# A nanobody against a HicB family antitoxin

The target is a HicB family antitoxin from a type II toxin-antitoxin system.

Target sequence: MRKLTCYAWGRPGDWEAICVDYDLPAQGETLDEVRRELADAVDTYLEYVADLPASERQAFLNRKAPLSLRLRLSLESKASQVLTALRLTSDRGGLARARFVVTPTA

Starting nanobody, numbered sequentially along the chain: QVQLVESGGGLVQPRGSLRLSCAASGFTSNNYILSWYRQAPGKEREMVSTIFRSIPWTNYSDSVKGRFTISRDNAKNTVYLHMNSLKPEDTAVYYCNAWHKGEKPWGQGTQVTVSS

Folding the sequences together gives this model.
């Protein structure tokens, strides 16, 4: 199964995530919740697409998030990793960020 | 079992607007995908727009993008199709569909006719 690139960002009580391979968003109160919600949405999406007539599937499988958003999320994730490694963000509060992989179960 | 009832169709002039409603009952989870399809005489049924019940995701066919808007009101179990800038080629029976785990019940359809 293909590994899908996902990003999450937020603060306690208010997390958002996106799977950039299919432009699928999710929201939740915690990082763990939004990761689960996003994984469930991806599974539902791919099951639905597999059930479509073959002529309709390609539009859904080739529906990536816009390039500008993908680049911005990638750069913000790398910057967050660098700042965390230098211990510049963990003591300040503010917006937390994560990059993660979803592997569809179907 | 999910039941779907479409309403709001009618006769409208070109460049007019209509709002279709799809009243649903019998959902067993939040993981339904709701769609509007349409079928013109002598043509195959085609997808118009799709919305997730549980996440903020929508999709539109190229033929309606920019003119139609799908929305939902989960408290009322209703999905809407707001149609603007209507054209004669939008004339069709519009069907609501709900998809969940391979089951995809259909409504009875509502007729939309765009005349000159």
């Amino acid at each position: 199964m293909r590994k899908l690139t996902c990003y999450a960002w937020g603060r306690p009580g208010d997390w958002e995530a996106i799977c950039v391979d299919y432009d699928l968003p999710a929201q939740g109160e915690t990082l763990d919740e939004v990761r689960r919600e996003l994984a469930d949405a991806v599974d539902t999406y791919l099951e639905y697409v597999a059930d479509l007539p073959a002529s309709e599937r390609q539009a859904f499988l080739n529906r990536k998030a816009p390039l500008s958003l993908r680049l911005r999320l990638s750069l913000e994730s790398k910057a967050s990793q660098v700042l965390t490694a230098l211990r510049l963000t963990s003591d300040r509060g503010g917006l937390a960020r994560a990059r993660f992989v979803v592997t569809p179960t179907a | 079992q999910v039941q779907l009832v479409e309403s709001g169709g009618g006769l409208v002039q070109p460049r007019g607007s209509l709002r279709l409603s799809c009243a649903a009952s019998g959902f067993t989870s939040n993981n339904y995908i709701l769609s509007w399809y349409r079928q013109a005489p002598g043509k195959e049924r085609e997808m118009v727009s799709t919305i997730f019940r549980s996440i903020p995701w929508t999709n539109y066919s190229d033929s309606v993008k920019g003119r139609f808007t799908i929305s939902r009101d989960n408290a009322k179990n209703t999905v809407y199709l707001h149609m603007n800038s209507l054209k004669p080629e939008d004339t069709a029976v519009y069907y609501c569909n709900a998809w969940h785990k391979g089951e995809k019940p259909w409504g009875q359809g509502t007729q939309v006719t765009v005349s000159s």

Every structure and every change in binding described here is a computed prediction, not a measurement.

## CDR2 and neighbouring CDR1

Carrying Asn30 to Asp, Phe52 to Leu and Pro56 to Gly, the binder is predicted to outperform the starting design, our first baseline. In CDR2, Phe52 lies against target Thr44 and Tyr45, whereas the smaller leucine meets Ala41 and Thr44. Gly56 gives up proline's contact with target Pro25, and position 30 makes no lasting contact either way. Binder Ile55 gains target Leu24, while binder Met47, Trp57 and Thr58 lose contacts. A more flexible loop may settle better, but no single change can take the credit. All three are carried forward as the new baseline.

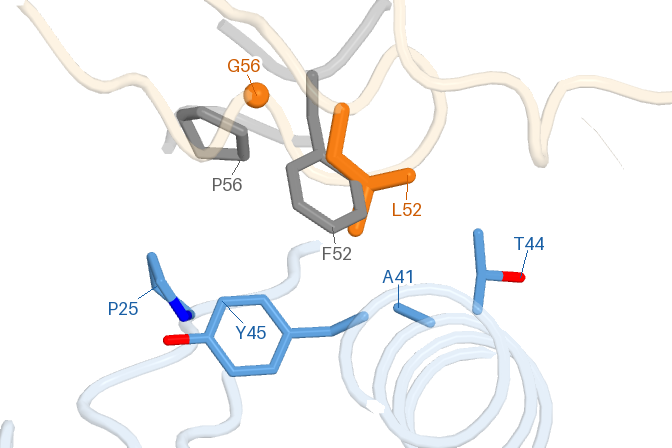
Phe52 to Leu and Pro56 to Gly near target Pro25, Ala41, Thr44 and Tyr45, with old side chains gray, new ones orange and target residues blue. The close-ups each come from a single predicted structure, whose polar contacts are dashed; the discussion ignores those that don't recur across predictions.

For the variant with Asn31 to Ser, Leu52 to Phe and Ile55 to Ala, we'd expect binding to be much weaker than the baseline's. The binder repositions. Ser31 hydrogen-bonds to target Glu37 and Phe52 meets Leu24 and Tyr45, but Ala55 touches only Pro25, where isoleucine covered Leu24, Ala26 and Ala41. Lost hydrophobic cover may outweigh the new polar contact.

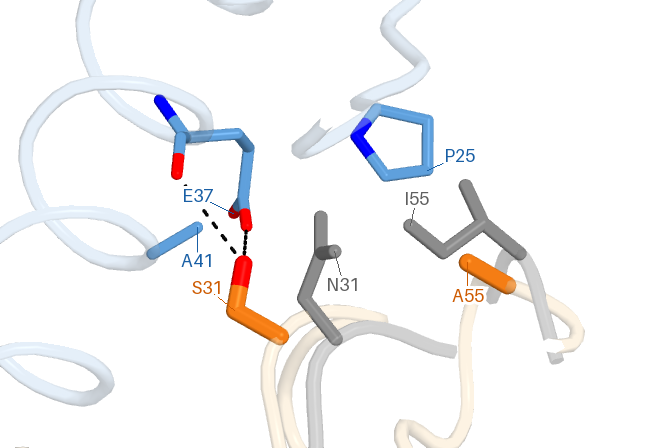
Ile55 to Ala and Asn31 to Ser near target Pro25, Glu37 and Ala41, with the old binder laid onto the new pose.

## CDR3 and the target helix

Against the target, the His100 to Phe form is predicted to perform better than the baseline. Neither side chain makes lasting contact with the target. Elsewhere, binder Leu52 gains target Tyr45 and binder Ile33 loses Thr44. The contacts do not explain the gain, which may come indirectly from the shape of CDR3. Phe100 joins the baseline.

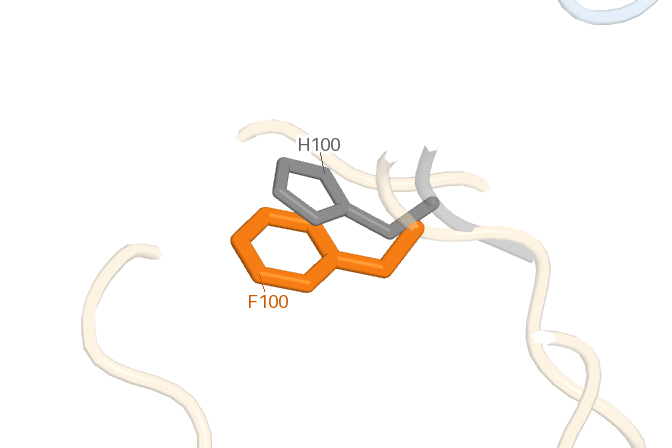
His100 to Phe, with no target residue close enough to draw.

In the calculations, Trp99 to Tyr appears to be neutral. Tryptophan rests against target Glu47 and Tyr48 and hydrogen-bonds to Asp51. Tyrosine touches the same residues without that bond, suggesting that aromatic cover matters more than the bond does. The baseline keeps Trp99.

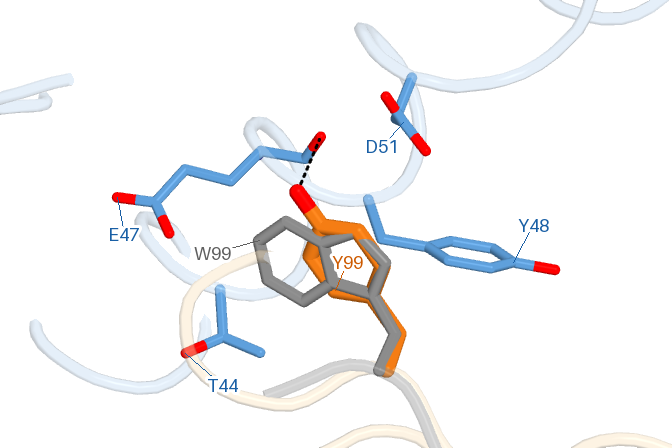
Trp99 to Tyr beside target Thr44, Glu47, Tyr48 and Asp51.

The predicted effect of Trp99 to Ala is strongly unfavorable. Alanine retains only target Tyr48, and the binder moves, breaking the hydrogen bonds that its Asn31 makes in the baseline to target Thr44 and the Asp40 backbone. Taken with the tyrosine result, this suggests that a large ring at 99 helps hold the binder in place.

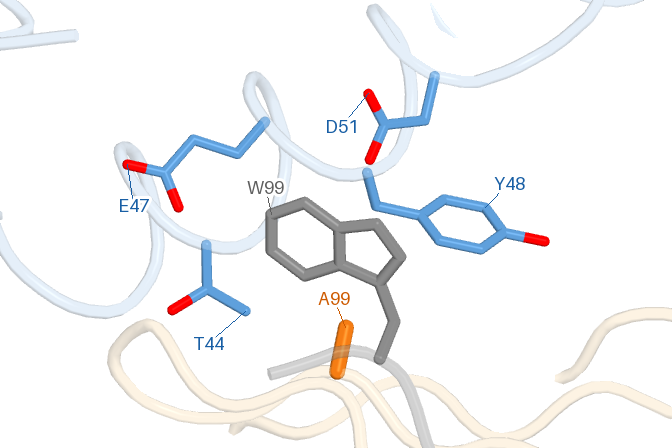
Trp99 to Ala beside target Thr44, Glu47, Tyr48 and Asp51.

## Around target Tyr48 and Phe60

If Thr50 to Ser, Asn59 to Asp and Lys104 to Ile are introduced, the predicted verdict is severe impairment. No reliable binding arrangement emerges. In the baseline, Thr50 grazes target Tyr48, Asn59 leans on Phe60, and Lys104 forms a salt bridge with Asp51. Removing a positive charge and adding a negative one plausibly suits this acidic target surface poorly, though the changes cannot be separated.

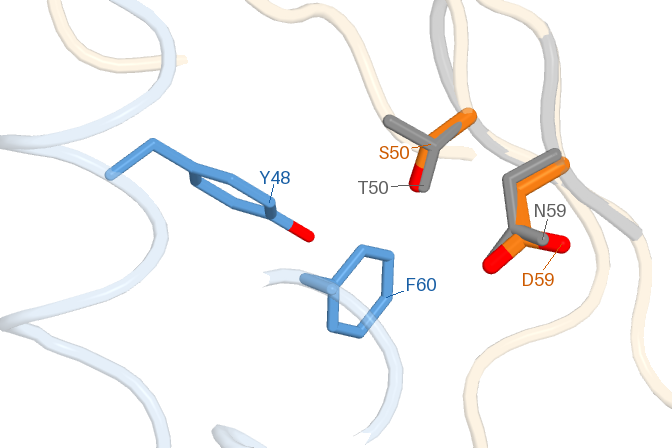
Asn59 to Asp and Thr50 to Ser near target Tyr48 and Phe60, with the variant laid onto the baseline's pose.

With Ile33 to Glu, the binder is predicted to underperform the baseline by a wide margin. Isoleucine, in CDR1, sits against the ring of target Tyr48, whereas the glutamate variant cannot be placed with confidence. Burying a carboxylate without a partner costs it its surrounding water, a likely reason for the loss.

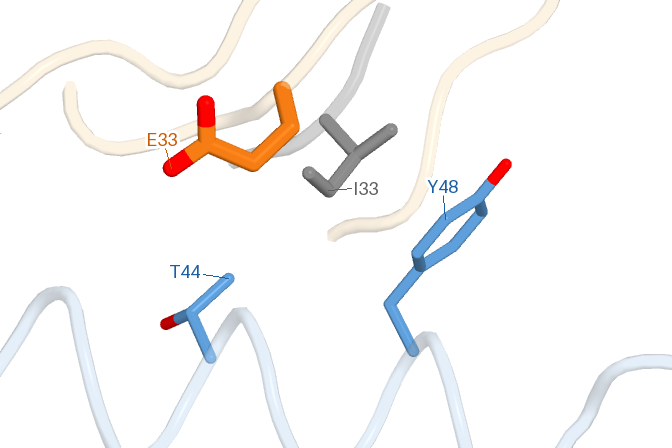
Ile33 to Glu near target Thr44 and Tyr48, with the variant laid onto the baseline's pose.

## CDR2 between the target's strand and helix

For the variant with Ser35 to Gly, Ser54 to Leu and Trp57 to Asn, we'd expect weaker binding than the baseline's. Trp57 spans target Leu24, Tyr45, Phe60 and Arg63, but asparagine only brushes Arg63. Gly35 loses a faint contact with target Tyr48, Leu54 stays peripheral, and the binder shifts. Losing the broad tryptophan ring is the likeliest cause, though it is not isolated here.

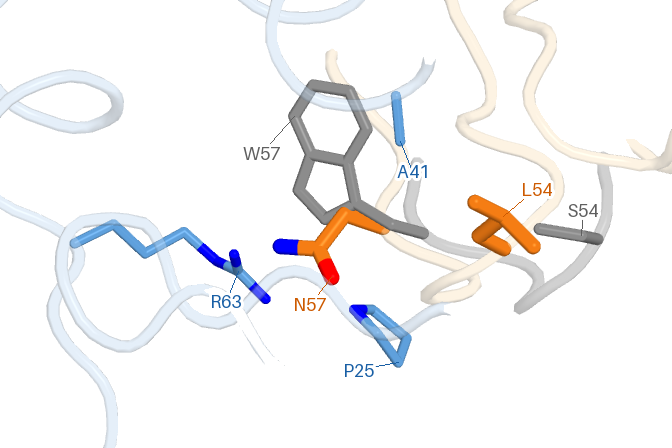
Trp57 to Asn and Ser54 to Leu near target Pro25, Ala41 and Arg63, with the old binder laid onto the new pose.

The form with Thr50 to Ser, Leu52 to Gln and Ile55 to Leu is predicted to perform far worse than the baseline. In an altered orientation, Ser50 hydrogen-bonds to target Tyr48, but polar Gln52 loses leucine's hold on Ala41 and Tyr45. Leu55 keeps only target Pro25, where isoleucine also reaches Leu24, Ala26, Glu37 and Ala41. Since leucine and isoleucine are isomers, shape may matter here as well as hydrophobicity.

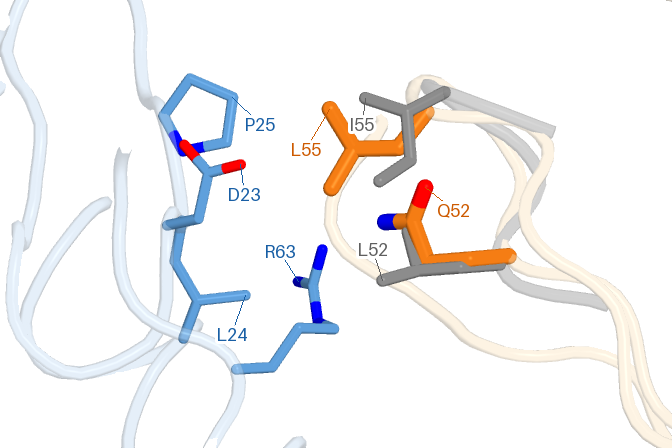
Ile55 to Leu and Leu52 to Gln near target Asp23, Leu24, Pro25 and Arg63, with the old binder laid onto the new pose.

Computationally, Leu52 to Phe alone appears to compromise binding badly. Leucine fits against target Ala41 and Tyr45, while restoring phenylalanine leaves no trustworthy model of the complex. The starting design accommodated this ring, so the problem probably depends on context: the revised binder may favor a fit with less room at 52.

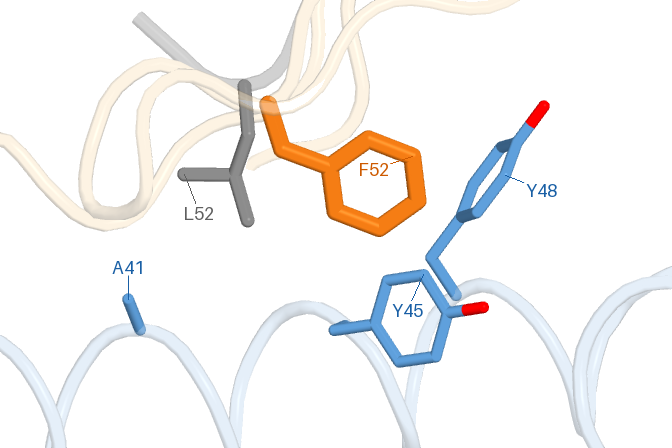
Leu52 to Phe near target Ala41, Tyr45 and Tyr48, with the variant laid onto the baseline's pose.

## Polar edges and the hydrophobic centre

The computed effect of Asn31 to His, Ser54 to Asn and Lys104 to His is strongly unfavorable. As the binder moves, His31 hydrogen-bonds to target Glu37 and Asp40, replacing asparagine's bonds to Thr44 and the Asp40 backbone. Asn54 also bonds to Glu37, but His104 loses the salt bridge to target Asp51. Histidine is mostly uncharged at neutral pH, so it is probably a poor substitute for lysine, and the new hydrogen bonds do not rescue the variant.

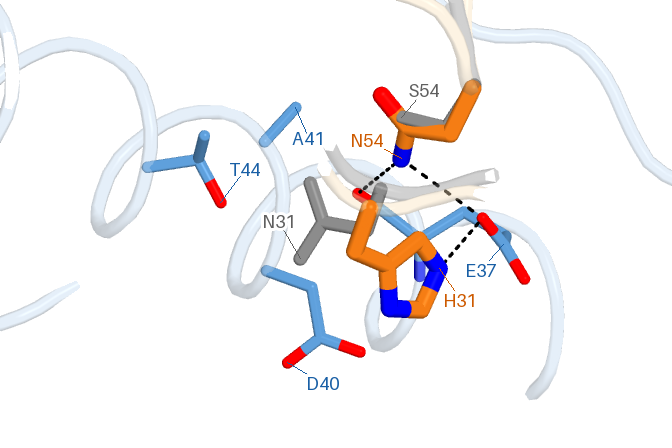
Asn31 to His and Ser54 to Asn near target Glu37, Asp40, Ala41 and Thr44.

If Tyr32 to Asn, Ile33 to Pro and Asn59 to Ser are introduced, the forecast is severe impairment. The original residues touch target Thr44 (lightly), Tyr48 and Phe60, respectively, and the variant finds no dependable placement. Proline restricts the backbone and could distort CDR1, although the other changes may contribute.

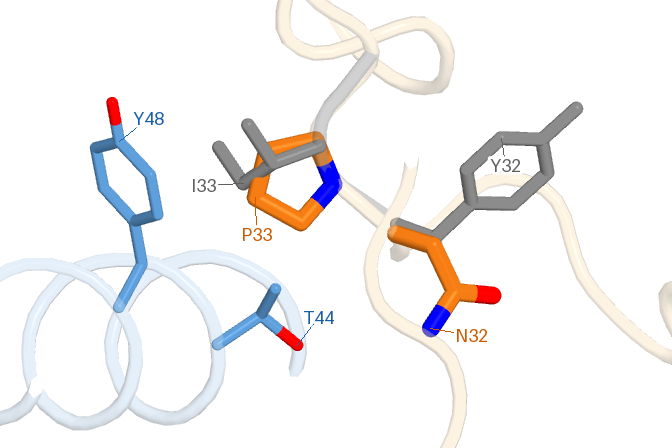
Ile33 to Pro and Tyr32 to Asn near target Thr44 and Tyr48, with the variant laid onto the baseline's pose.

Carrying Leu52 to Arg, Asn59 to Thr and Lys104 to Glu, the binder is predicted to fall far short of the baseline. Again, the modelled complex is too uncertain to read. Arginine would bring a charge to the hydrophobic spot at target Ala41 and Tyr45, threonine alters the contact with Phe60, and glutamate would turn attraction to Asp51 into repulsion. Any of these could contribute.

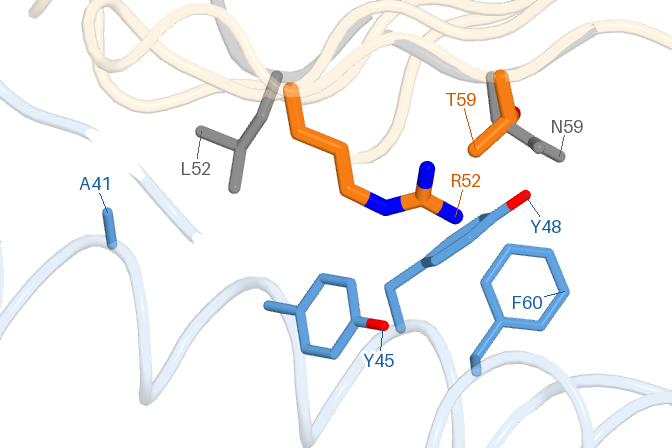
Leu52 to Arg and Asn59 to Thr near target Ala41, Tyr45, Tyr48 and Phe60, with the variant laid onto the baseline's pose.

For the variant with Thr50 to Ser, Ile55 to Pro and Asn59 to Tyr, we'd expect much weaker binding. Ser50 hydrogen-bonds to target Tyr48 and Tyr59 keeps Phe60, but Pro55 trades isoleucine's whole patch for target Gln27. In the displaced binder, Leu52 loses target Tyr45 and Trp99 loses its bond to Asp51, suggesting that a disturbance in CDR2 spreads across the interface.

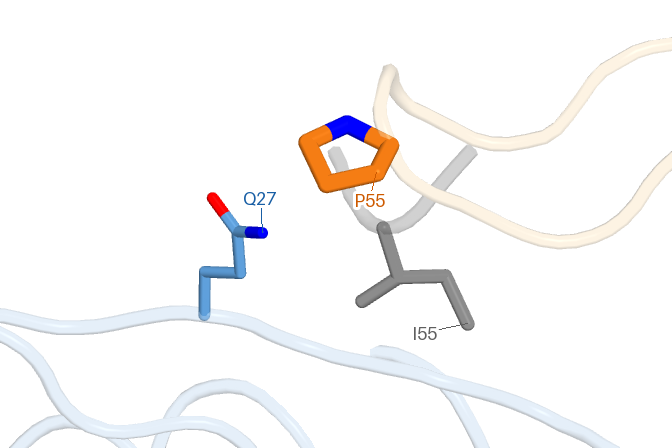
Ile55 to Pro near target Gln27, with the old binder laid onto the new pose.

## The tip of CDR2 and the Tyr48 contact

The Trp57 to Glu form is predicted to perform far worse than the baseline. Glutamate only skims target Arg63, despite their opposite charges, and abandons Leu24, Tyr45 and Phe60. The binder also slides, losing Asn31's bonds to target Asp40 and Thr44. Like the asparagine variant, this points to a need for a broad hydrophobic surface at 57.

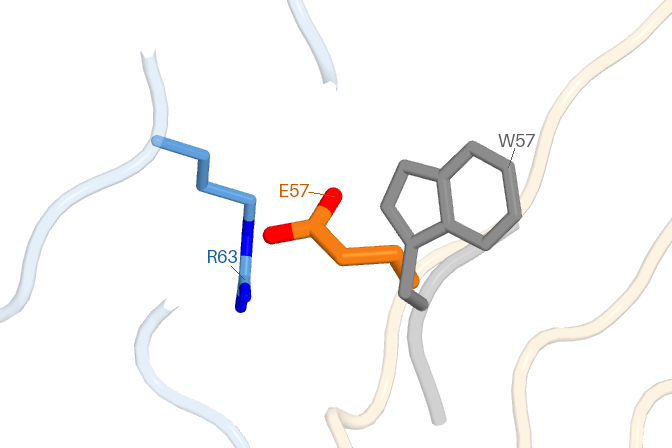
Trp57 to Glu near target Arg63, with the old binder laid onto the new pose.

In the model, Ile55 to Val appears to compromise binding. Valine keeps target Ala26 and Ala41 but no longer reaches Leu24, Pro25 or Glu37. It shares isoleucine's branching and is one carbon smaller, so that extra reach seems to matter.

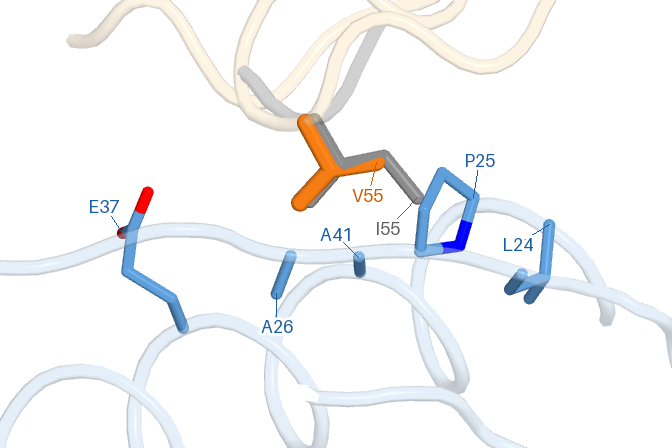
Ile55 to Val among target Leu24, Pro25, Ala26, Glu37 and Ala41.

The predicted effect of Ser35 to Glu is strongly unfavorable. Serine only grazes target Tyr48, whereas glutamate presses against it and forms a hydrogen bond. The contacts alone do not explain the loss, but burying a charge may cost more than the bond returns.

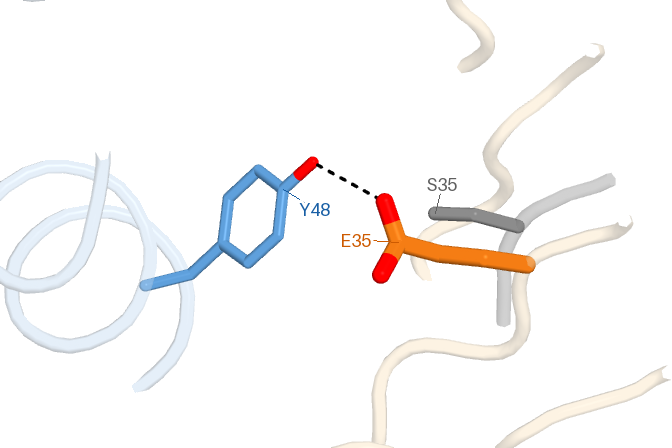
Ser35 to Glu beside target Tyr48.

## What this target wants

The best design carries Asn30 to Asp, Phe52 to Leu, Pro56 to Gly and His100 to Phe. It is predicted to bind far better than the start, with moderate confidence in the modelled interface.

Final sequence: QVQLVESGGGLVQPRGSLRLSCAASGFTSDNYILSWYRQAPGKEREMVSTILRSIGWTNYSDSVKGRFTISRDNAKNTVYLHMNSLKPEDTAVYYCNAWFKGEKPWGQGTQVTVSS

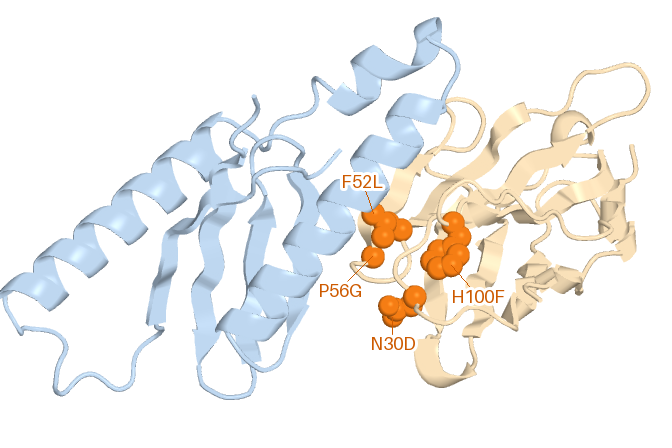
The final complex, with the target pale blue, the binder pale orange and side chains that differ from the start as orange spheres.

The predictions favor a closely fitted hydrophobic centre. Binder Leu52 meets target Ala41 and Tyr45, Ile55 bridges the target's strand and helix, and Trp57 covers Leu24, Tyr45, Phe60 and Arg63. Target Tyr48 is best served by binder Ile33 and a large aromatic at 99, either tryptophan or tyrosine. Phenylalanine at binder position 100 is favored too, without lasting contact.

At the edges, the predictions favor keeping binder Asn31 by target Asp40 and Thr44, Asn59 by Phe60, and Lys104 by Asp51, though none was changed alone. They disfavor acidic residues at binder positions 33, 35 and 57, smaller side chains at 55, alanine at 99, and phenylalanine at 52 in this context. Above all, they argue against giving up hydrophobic fit to gain a hydrogen bond.